# Tuning a nanobody against a GST N-terminal domain-containing protein

The target is a GST N-terminal domain-containing protein, and the sequence used here may represent just one domain of it.

Target sequence: MSDTTSRPIVYFKNNCPFCLKVKLFLLEAGMMDDVEIREFEPGSKQEKEIRAELDTRLEKVSFPSAQLEPGRYIAESDDIIAFLAARSGREPASMPVLNNYVEGALKPMLKLWKENLELKAAAA

The binder is a nanobody (VHH) of 115 residues.

Starting sequence: QVQLQESGGGLVQAGGSLRLSCAVSGITVTDYTMYWYRQAPGKQRELVAIILRGGIEAYADSAKGRFTISRDNTKNTVYLQMDNLKPEDTAVYYCNAKDSNGEYWGQGTQVTVSS

Modelled complex:
Amino acid sequence: MSDTTSRPIVYFKNNCPFCLKVKLFLLEAGMMDDVEIREFEPGSKQEKEIRAELDTRLEKVSFPSAQLEPGRYIAESDDIIAFLAARSGREPASMPVLNNYVEGALKPMLKLWKENLELKAAAA
Amino acid sequence: QVQLQESGGGLVQAGGSLRLSCAVSGITVTDYTMYWYRQAPGKQRELVAIILRGGIEAYADSAKGRFTISRDNTKNTVYLQMDNLKPEDTAVYYCNAKDSNGEYWGQGTQVTVSS
């Protein structure tokens, strides 16, 4: 191990819209090789192992999460992106694919999801 | 209304120090990722430092080891302590607040480092 190869680790849950946001940032920034990705299928053995690691480090386990440096963990997709962008000199606001996903898919989906939950609660 | 007002810039000799302040009103600094950017004449605006909502800091390579971002939540103010200043640090420094919905900018404060 070398201290110059201690890459951030990003933990992804498959089929998670916020995890996709971070993946799109990494792809568009050209930073896929600058991080170590640990991704799991919901319900898998890998999920249990990742949650066990994160449960000792985060107040509340959620995805995406990241180990920025040895022993230094954060969650929240926006915080992960902000940190990685700052260290690389990249500007997320100038990334058209990421922004198209956020504005054209993610935000509308969250609005529809919220409405769906409200409708289901009313029907119960 | 949201206002970000920078202060503390000025003329300083190389090797000197300055502390920039960003007084924030209309929003709470702990609800936003707070940024310092700078822009030298004829150059693109570049990131200097961030402080995340949870207090984690990050720095551009040019600032690492010399500059420190901090905030005082009771004064709703963000700071940039700049030590060992160099002529290449000469720029207008901007405070910026970002969340998932948008961003706010200050008007900037001039820092001039003479050799």

The site is mostly helical. Its core runs from the target's Asp78 and Asp79 through Ala82 and Phe83 to Ala86, with strand residues Leu68 and Arg72 and loop residue Glu91 around it. Phe18, Leu106, Lys107 and Leu110 form a further helical patch. Both chains are numbered sequentially, without an antibody numbering scheme.

At the start, the nanobody's CDR2 loop covers the core, while its framework residues Leu47 and Tyr37 meet the target's Ala86 and Glu91, respectively. All structures and binding outcomes here come from computation rather than measurement. Each round makes one or more swaps in the template, the best design so far, and is judged against it.

## Round 1: Ser100Lys

The binder's Ser100, in CDR3, only grazes the target's Asp78 and Lys107. Replacing it with lysine is predicted to destabilize the complex severely, and the swap is dropped. The variant has no reliable binding geometry, so its contacts cannot be read. Repulsion from the target's Lys107 is one possible cause.

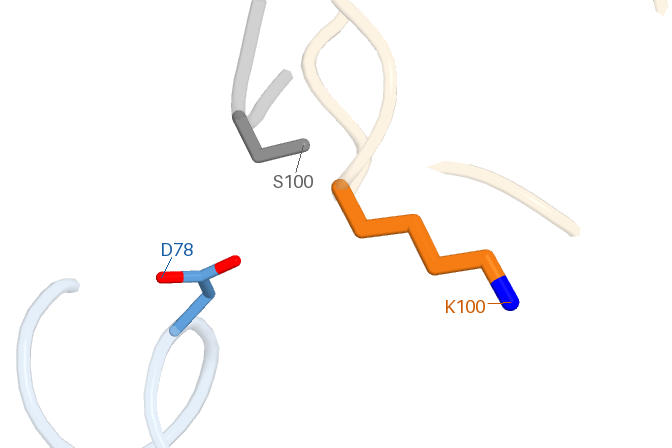
Ser100Lys beside the target's Asp78, with the old side chain in gray, the new one in orange and target residues in blue. Here and below, any dashes link polar atoms that lie close in one sampled model; some don't hold up in repeat predictions, and the text doesn't count them.

## Round 2: Ile56Tyr, Tyr59Phe and Lys98Arg

In CDR2, Ile56 rests against the target's Leu68, Arg72 and Phe83, and Tyr59 brushes its Ala86 and Arg87. In CDR3, Lys98 forms a salt bridge with the target's Glu91. Predicted binding is reduced, so the template stands. The variant's placement is uncertain. Tyrosine may be too bulky at 56, but any of the swaps could be responsible.

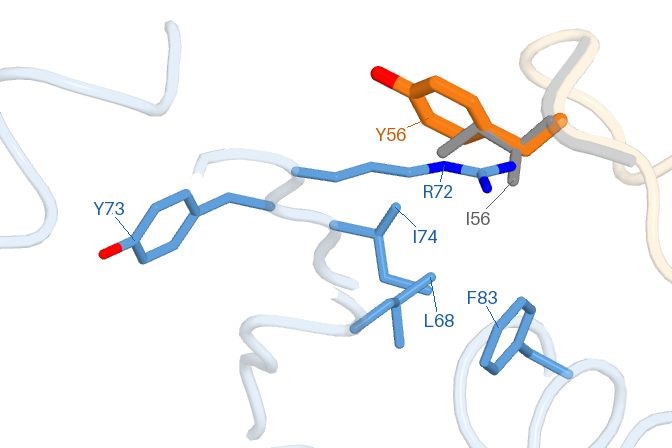
Ile56Tyr with the target's Leu68, Arg72, Tyr73, Ile74 and Phe83.

## Round 3: Ile50Met, Ile56Glu and Lys98His

Ile50, in CDR2, lies against the target's Ala82 and Ala86. It changes along with Ile56, which meets the target's Leu68, Arg72 and Phe83, and Lys98, the partner of its Glu91. The variant comes out far behind in the prediction and is discarded. No dependable complex emerges. A charge in a greasy contact and a weakened salt bridge are plausible costs, though they are not tested separately.

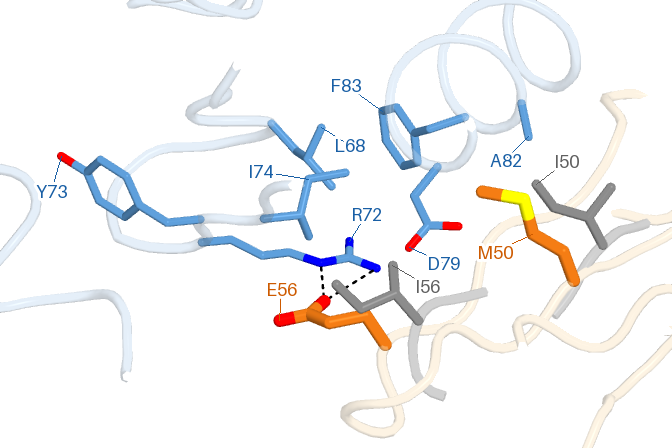
Ile56Glu and Ile50Met near the target's Leu68, Arg72, Ala82 and Phe83.

## Round 4: Leu52Ile

Leu52, in CDR2, sits against the target's Asp79. Its isomer isoleucine is predicted to impair binding greatly, and leucine stays. The nanobody no longer docks convincingly. Since size and greasiness are preserved, shape is the likely issue: isoleucine branches closer to the backbone.

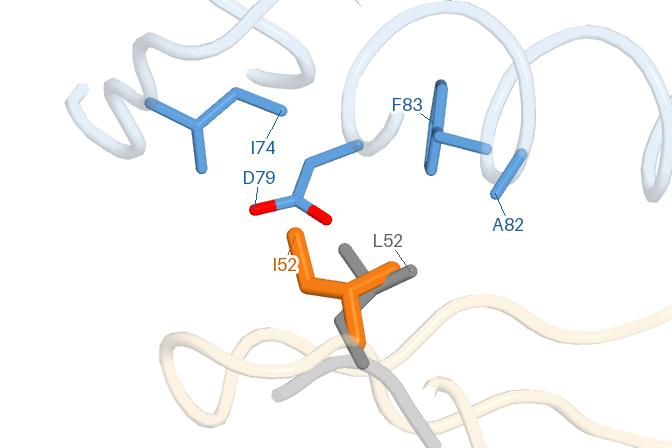
Leu52Ile among the target's Ile74, Asp79, Ala82 and Phe83.

## Round 5: Ser100Phe

Ser100, with its faint contact to the target's Asp78 and Lys107, now becomes phenylalanine. This is predicted to stabilize the complex, and the variant becomes the template. Phe100 presses against the target's Leu106, Lys107 and Leu110, with a backbone hydrogen bond to Lys107. The ring probably buries nonpolar surface that serine cannot reach, including the hydrocarbon stem of the lysine.

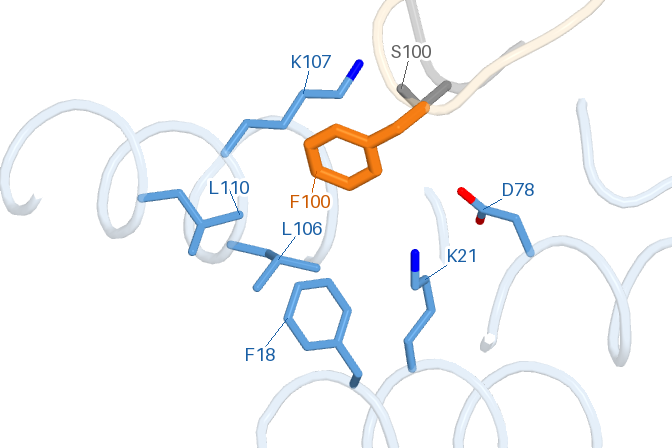
Ser100Phe with the target's Phe18, Leu106, Lys107 and Leu110.

## Round 6: Leu52Met

Leu52, the binder's contact with the target's Asp79, is swapped for methionine. Predicted binding is sharply reduced, and the swap is not kept. There is no trustworthy structure to inspect. With both a flexible chain and a differently branched one faring poorly, the position seems to need leucine's particular shape.

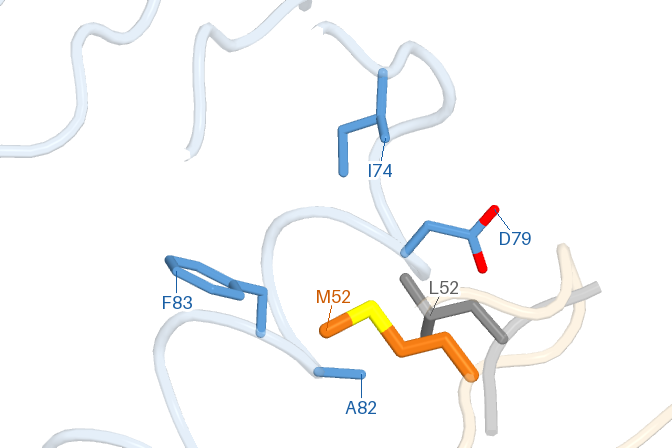
Leu52Met near the target's Ile74, Asp79, Ala82 and Phe83.

## Round 7: Ile50Asp

Aspartate replaces Ile50, which covers the target's Ala82 and Ala86. The swap is predicted to destabilize the complex heavily and is set aside. No clear binding mode is found. The likely problem is that a carboxylate would have to shed its water against methyl groups that offer no polar partner.

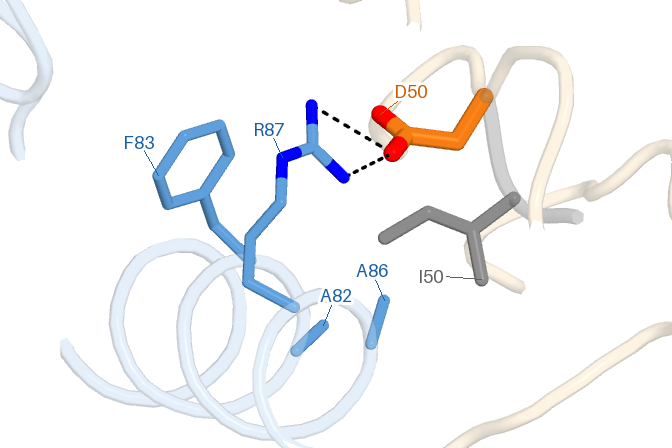
Ile50Asp facing the target's Ala82, Phe83, Ala86 and Arg87.

## Round 8: Glu57Ala

Glu57, in CDR2, only skims the target's Phe83. With alanine there, predicted binding is essentially unchanged, and the template keeps glutamate. Ala57 makes the same marginal contact, suggesting that this side chain contributes little.

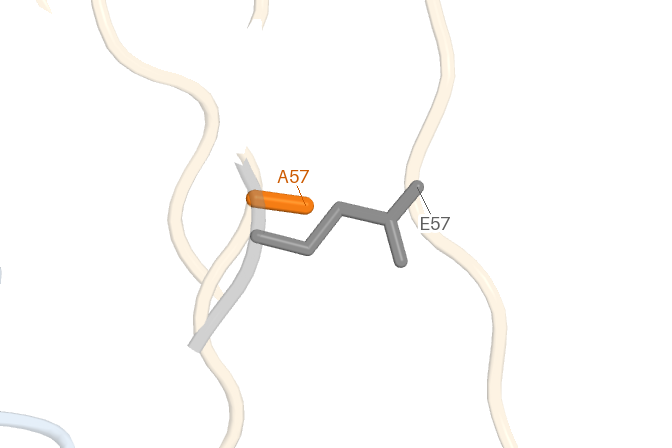
Glu57Ala, with no target residue near enough to be drawn.

## Round 9: Thr30Ser, Glu57Pro and Phe100Arg

Thr30, in CDR1, has no lasting target contact, and Glu57 hardly reaches the target's Phe83. Phe100 lies on the target's Leu106, Lys107 and Leu110. The combination falls far behind in the prediction and is dropped. Its position on the target is unresolved. Arginine may suit the greasy patch poorly, and proline may distort CDR2, but their effects cannot be separated.

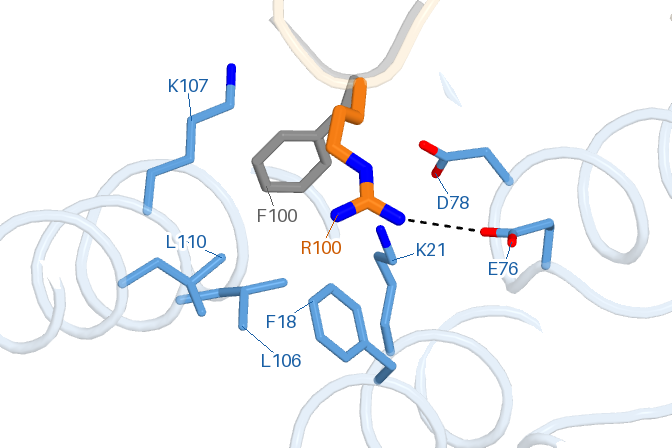
Phe100Arg with the target's Phe18, Asp78, Leu106, Lys107 and Leu110.

## Round 10: Leu52Tyr, Arg53Gln and Asn101Ser

Leu52 and Arg53 in CDR2 both engage the target's Asp79, the arginine through a salt bridge. Asn101, in CDR3, brushes the target's Lys107. These swaps are predicted to impair binding severely, leaving the template as it is. No credible arrangement is obtained. Added bulk at the shape-sensitive position 52 and loss of the charge at 53 are both suspects.

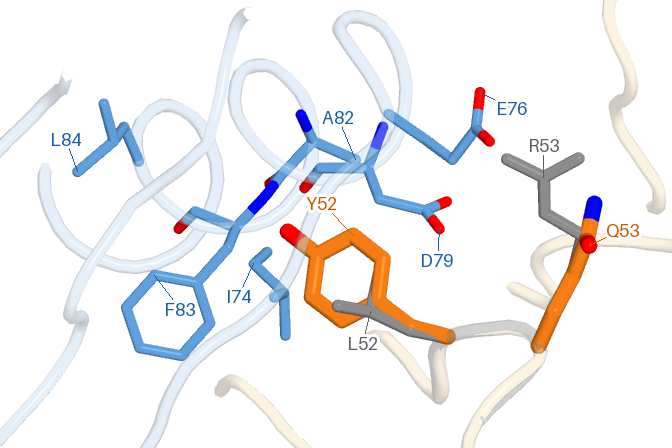
Leu52Tyr and Arg53Gln, laid onto the template's pose, near the target's Glu76, Asp79 and Phe83.

## Round 11: Arg53Gly, Tyr59Arg and Phe100Ser

Arg53 pairs with the target's Asp79, Tyr59 grazes its Ala86, and Phe100 covers its Leu106, Lys107 and Leu110. Predicted binding is greatly reduced, and none of the swaps is retained. The variant lacks a well-defined complex. The starting design docks with serine at 100, so the swaps at 53 or 59 probably add to the cost of losing the ring.

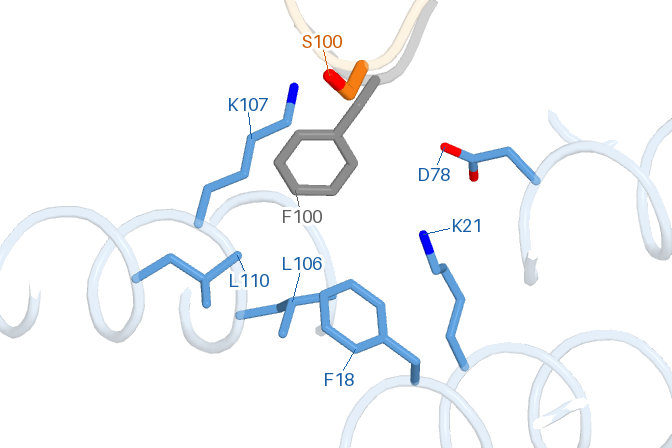
Phe100Ser, laid onto the template's pose, with the target's Phe18, Leu106, Lys107 and Leu110.

## Round 12: Phe100Asn

Only Phe100 changes here, trading its ring on the target's Leu106, Lys107 and Leu110 for a small amide. The swap is predicted to destabilize the complex markedly, so phenylalanine remains. Docking becomes unreliable. A polar group is probably a poor match for the leucines, although that does not explain why serine still allows the starting design to dock.

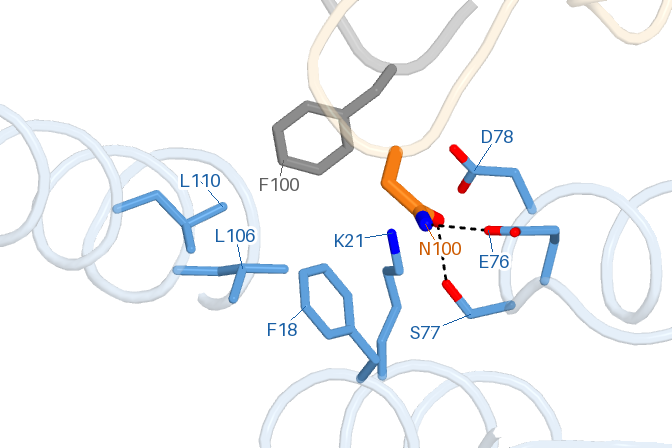
Phe100Asn near the target's Phe18, Asp78, Leu106 and Leu110.

## Round 13: Thr33Ile, Glu57Ala and Asp99Thr

Thr33, in CDR1, hydrogen-bonds to the target's Asp79. Glu57 skims the target's Phe83, and Asp99, in CDR3, has no steady partner. The variant comes out far ahead in the prediction, and all three swaps enter the template.

Ile33 gives up the hydrogen bond and nestles against the target's Asp78, Asp79 and Ala82. Thr99 lightly touches its Asp78, while Ala57 stays marginal. The binder's Arg53 gains a backbone hydrogen bond to the target's Asp79, and Phe100 now reaches the target's Phe18.

Glu57Ala was neutral alone, which points toward the other swaps without singling out either. Closer packing and less negative charge near the target's aspartates may both help.

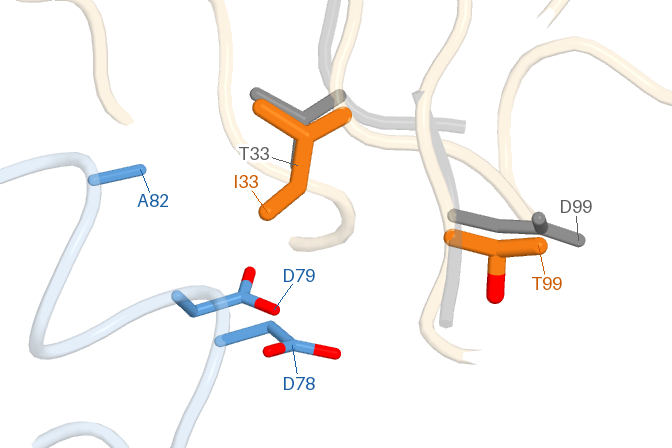
Thr33Ile and Asp99Thr with the target's Asp78, Asp79 and Ala82.

## Round 14: Tyr35Gly, Arg53Ala and Asn101Ser

Tyr35, in CDR1, grazes the target's Ala82, and Asn101 its Lys107. Arg53 leans on the target's Glu76 and holds its Asp79 by a salt bridge and a backbone hydrogen bond. The set is predicted to impair binding strongly and is rejected. No convincing complex forms in the model. Every variant lacking Arg53 has fared badly, but always with other swaps, so its importance remains an inference.

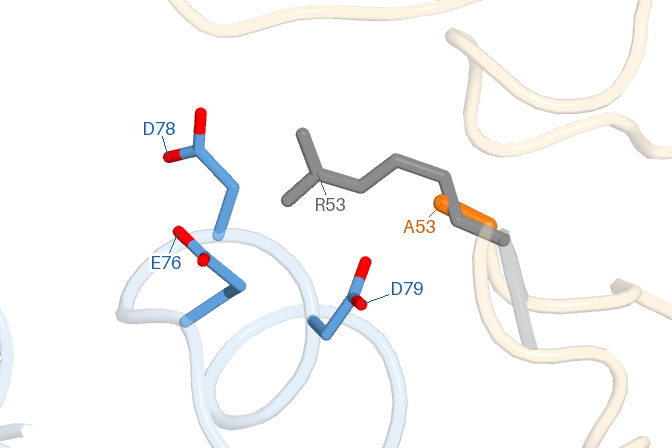
Arg53Ala beside the target's Glu76, Asp78 and Asp79.

## Round 15: Phe100Leu

Phe100 now contacts the target's Phe18, Leu106, Lys107 and Leu110, with backbone hydrogen bonds to its Asp78 and Lys107. With leucine, predicted binding is reduced, and the template is unchanged. Leu100 keeps only the packing and hydrogen bond with Lys107, while the binder's Ile56 picks up the target's Ile74. Leucine is greasy but apparently too small to span the patch.

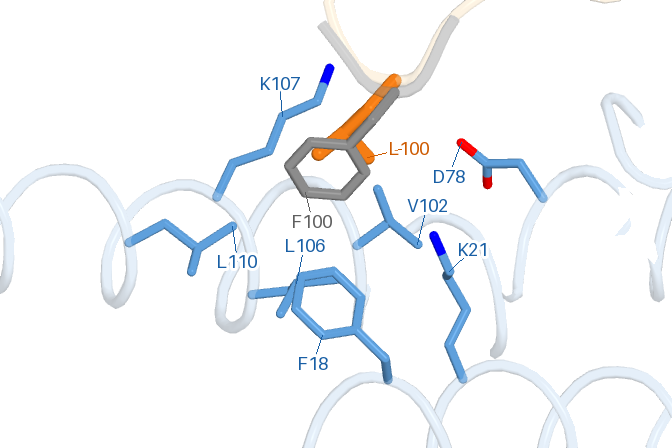
Phe100Leu with the target's Phe18, Leu106, Lys107 and Leu110.

## Round 16: Gly54Thr

Gly54, in CDR2, makes only glancing contact with the target's Asp79. Threonine comes out about level in the prediction and is not adopted. It brushes the target's Ile74 instead, so there seems to be room for a small side chain but little for it to grip.

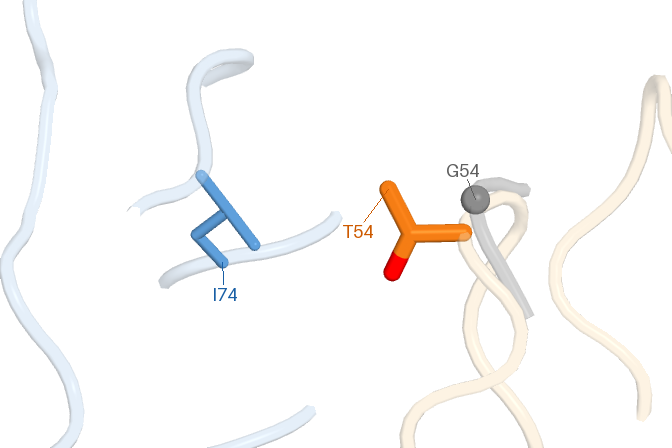
Gly54Thr near the target's Ile74.

## Round 17: Tyr35Leu

Tyr35, at the fringe of the target's Ala82, becomes leucine. This is predicted to destabilize the complex substantially, and tyrosine stays. Leu35 makes no steady contact. The binder's Arg53 loses its backbone hydrogen bond to the target's Asp79, although Tyr37 recovers a hydrogen bond to the target's Glu91 that the template lacks. These shifts hardly explain so large an effect; the ring may support neighboring binder residues.

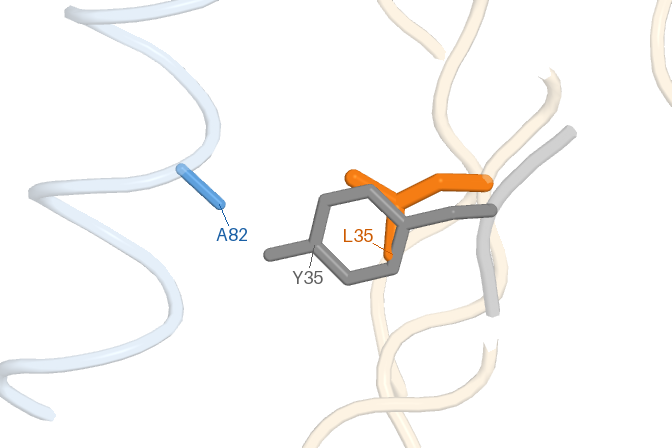
Tyr35Leu beside the target's Ala82.

## Round 18: Ile50Val

Ile50, lying on the target's Ala82 and Ala86, is shortened by one carbon. Valine is predicted to improve binding, and this variant becomes the template. Val50 touches those alanines only lightly, but the binder's Tyr37 now both hydrogen-bonds to and rests against the target's Glu91. A smaller side chain that is still nonpolar may let the framework settle more favorably.

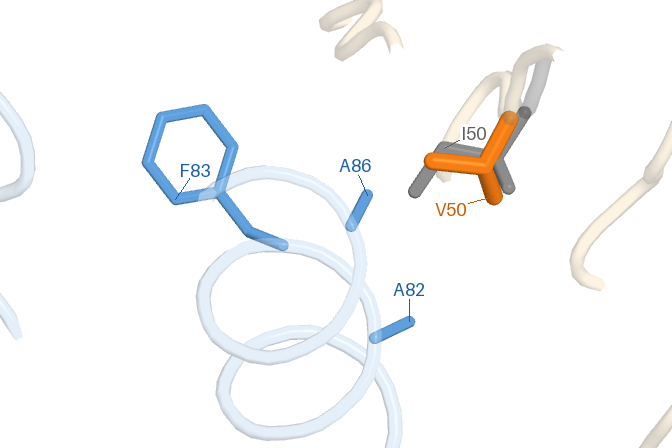
Ile50Val facing the target's Ala82, Phe83 and Ala86.

## Round 19: Phe100Pro

Proline replaces Phe100, which spans the target's Phe18, Leu106, Lys107 and Leu110 and makes a backbone hydrogen bond to Lys107. The variant comes out behind in the prediction and is dropped. Pro100 has no steady target contact, and firmer packing of the binder's Tyr35 on the target's Ala82 does not compensate. Proline probably lacks the reach, and it also constrains the loop's backbone.

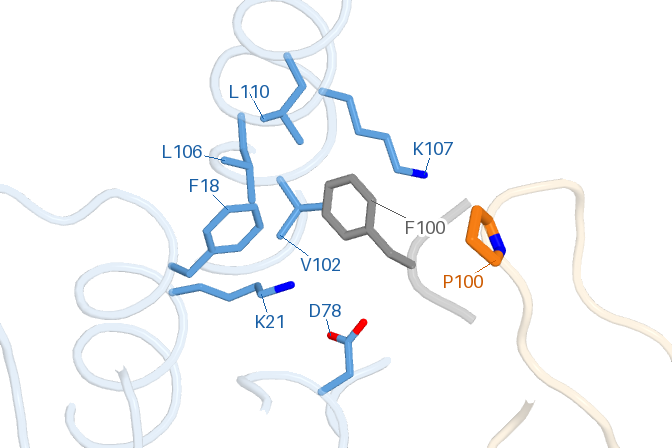
Phe100Pro near the target's Phe18, Leu106, Lys107 and Leu110.

## The final design

The best design is the template from round 18, carrying Thr33Ile, Ile50Val, Glu57Ala, Asp99Thr and Ser100Phe. It comes out far ahead of the start in the prediction, with a confidently modelled interface.

Final sequence: QVQLQESGGGLVQAGGSLRLSCAVSGITVTDYIMYWYRQAPGKQRELVAVILRGGIAAYADSAKGRFTISRDNTKNTVYLQMDNLKPEDTAVYYCNAKTFNGEYWGQGTQVTVSS

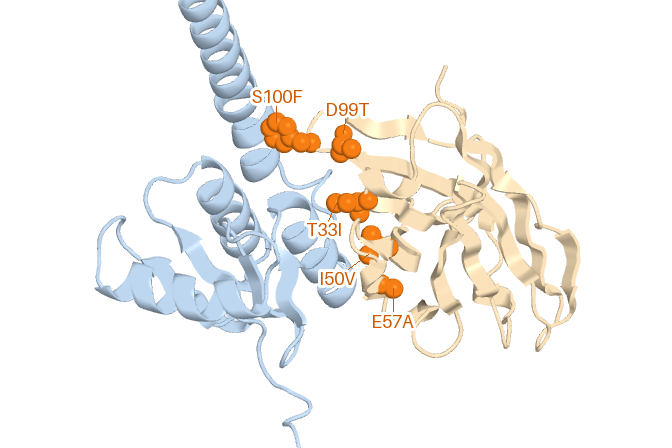
The whole final complex, with the target in pale blue, the binder in pale orange and side chains that differ from the start as orange spheres.

## What this target wants from a binder

The predictions favor a large aromatic side chain at binder position 100, covering the target's Phe18, Leu106, Lys107 and Leu110. Phenylalanine does best among the residues tried.

Around the target's Asp79, they favor leucine at 52 and, on less direct evidence, a positive arginine at 53. Isoleucine at 33 with threonine at 99 belongs to the best combination, though their separate contributions are unknown.

The rest of the modelled interface is largely nonpolar. The binder's Ile56 and Ala58 meet the target's Phe83, Leu47 meets its Ala86, and a small valine is preferred at 50. The binder's Tyr37 hydrogen-bonds to the target's Glu91, while Lys98's initial salt bridge is not among the final contacts. Positions 54 and 57 tolerate threonine and alanine, respectively.

The predictions argue against charged, polar or smaller residues at 100, an acid at 50, and even conservative swaps at 52. They also favor keeping Tyr35, which appears to matter despite its slight contact with the target.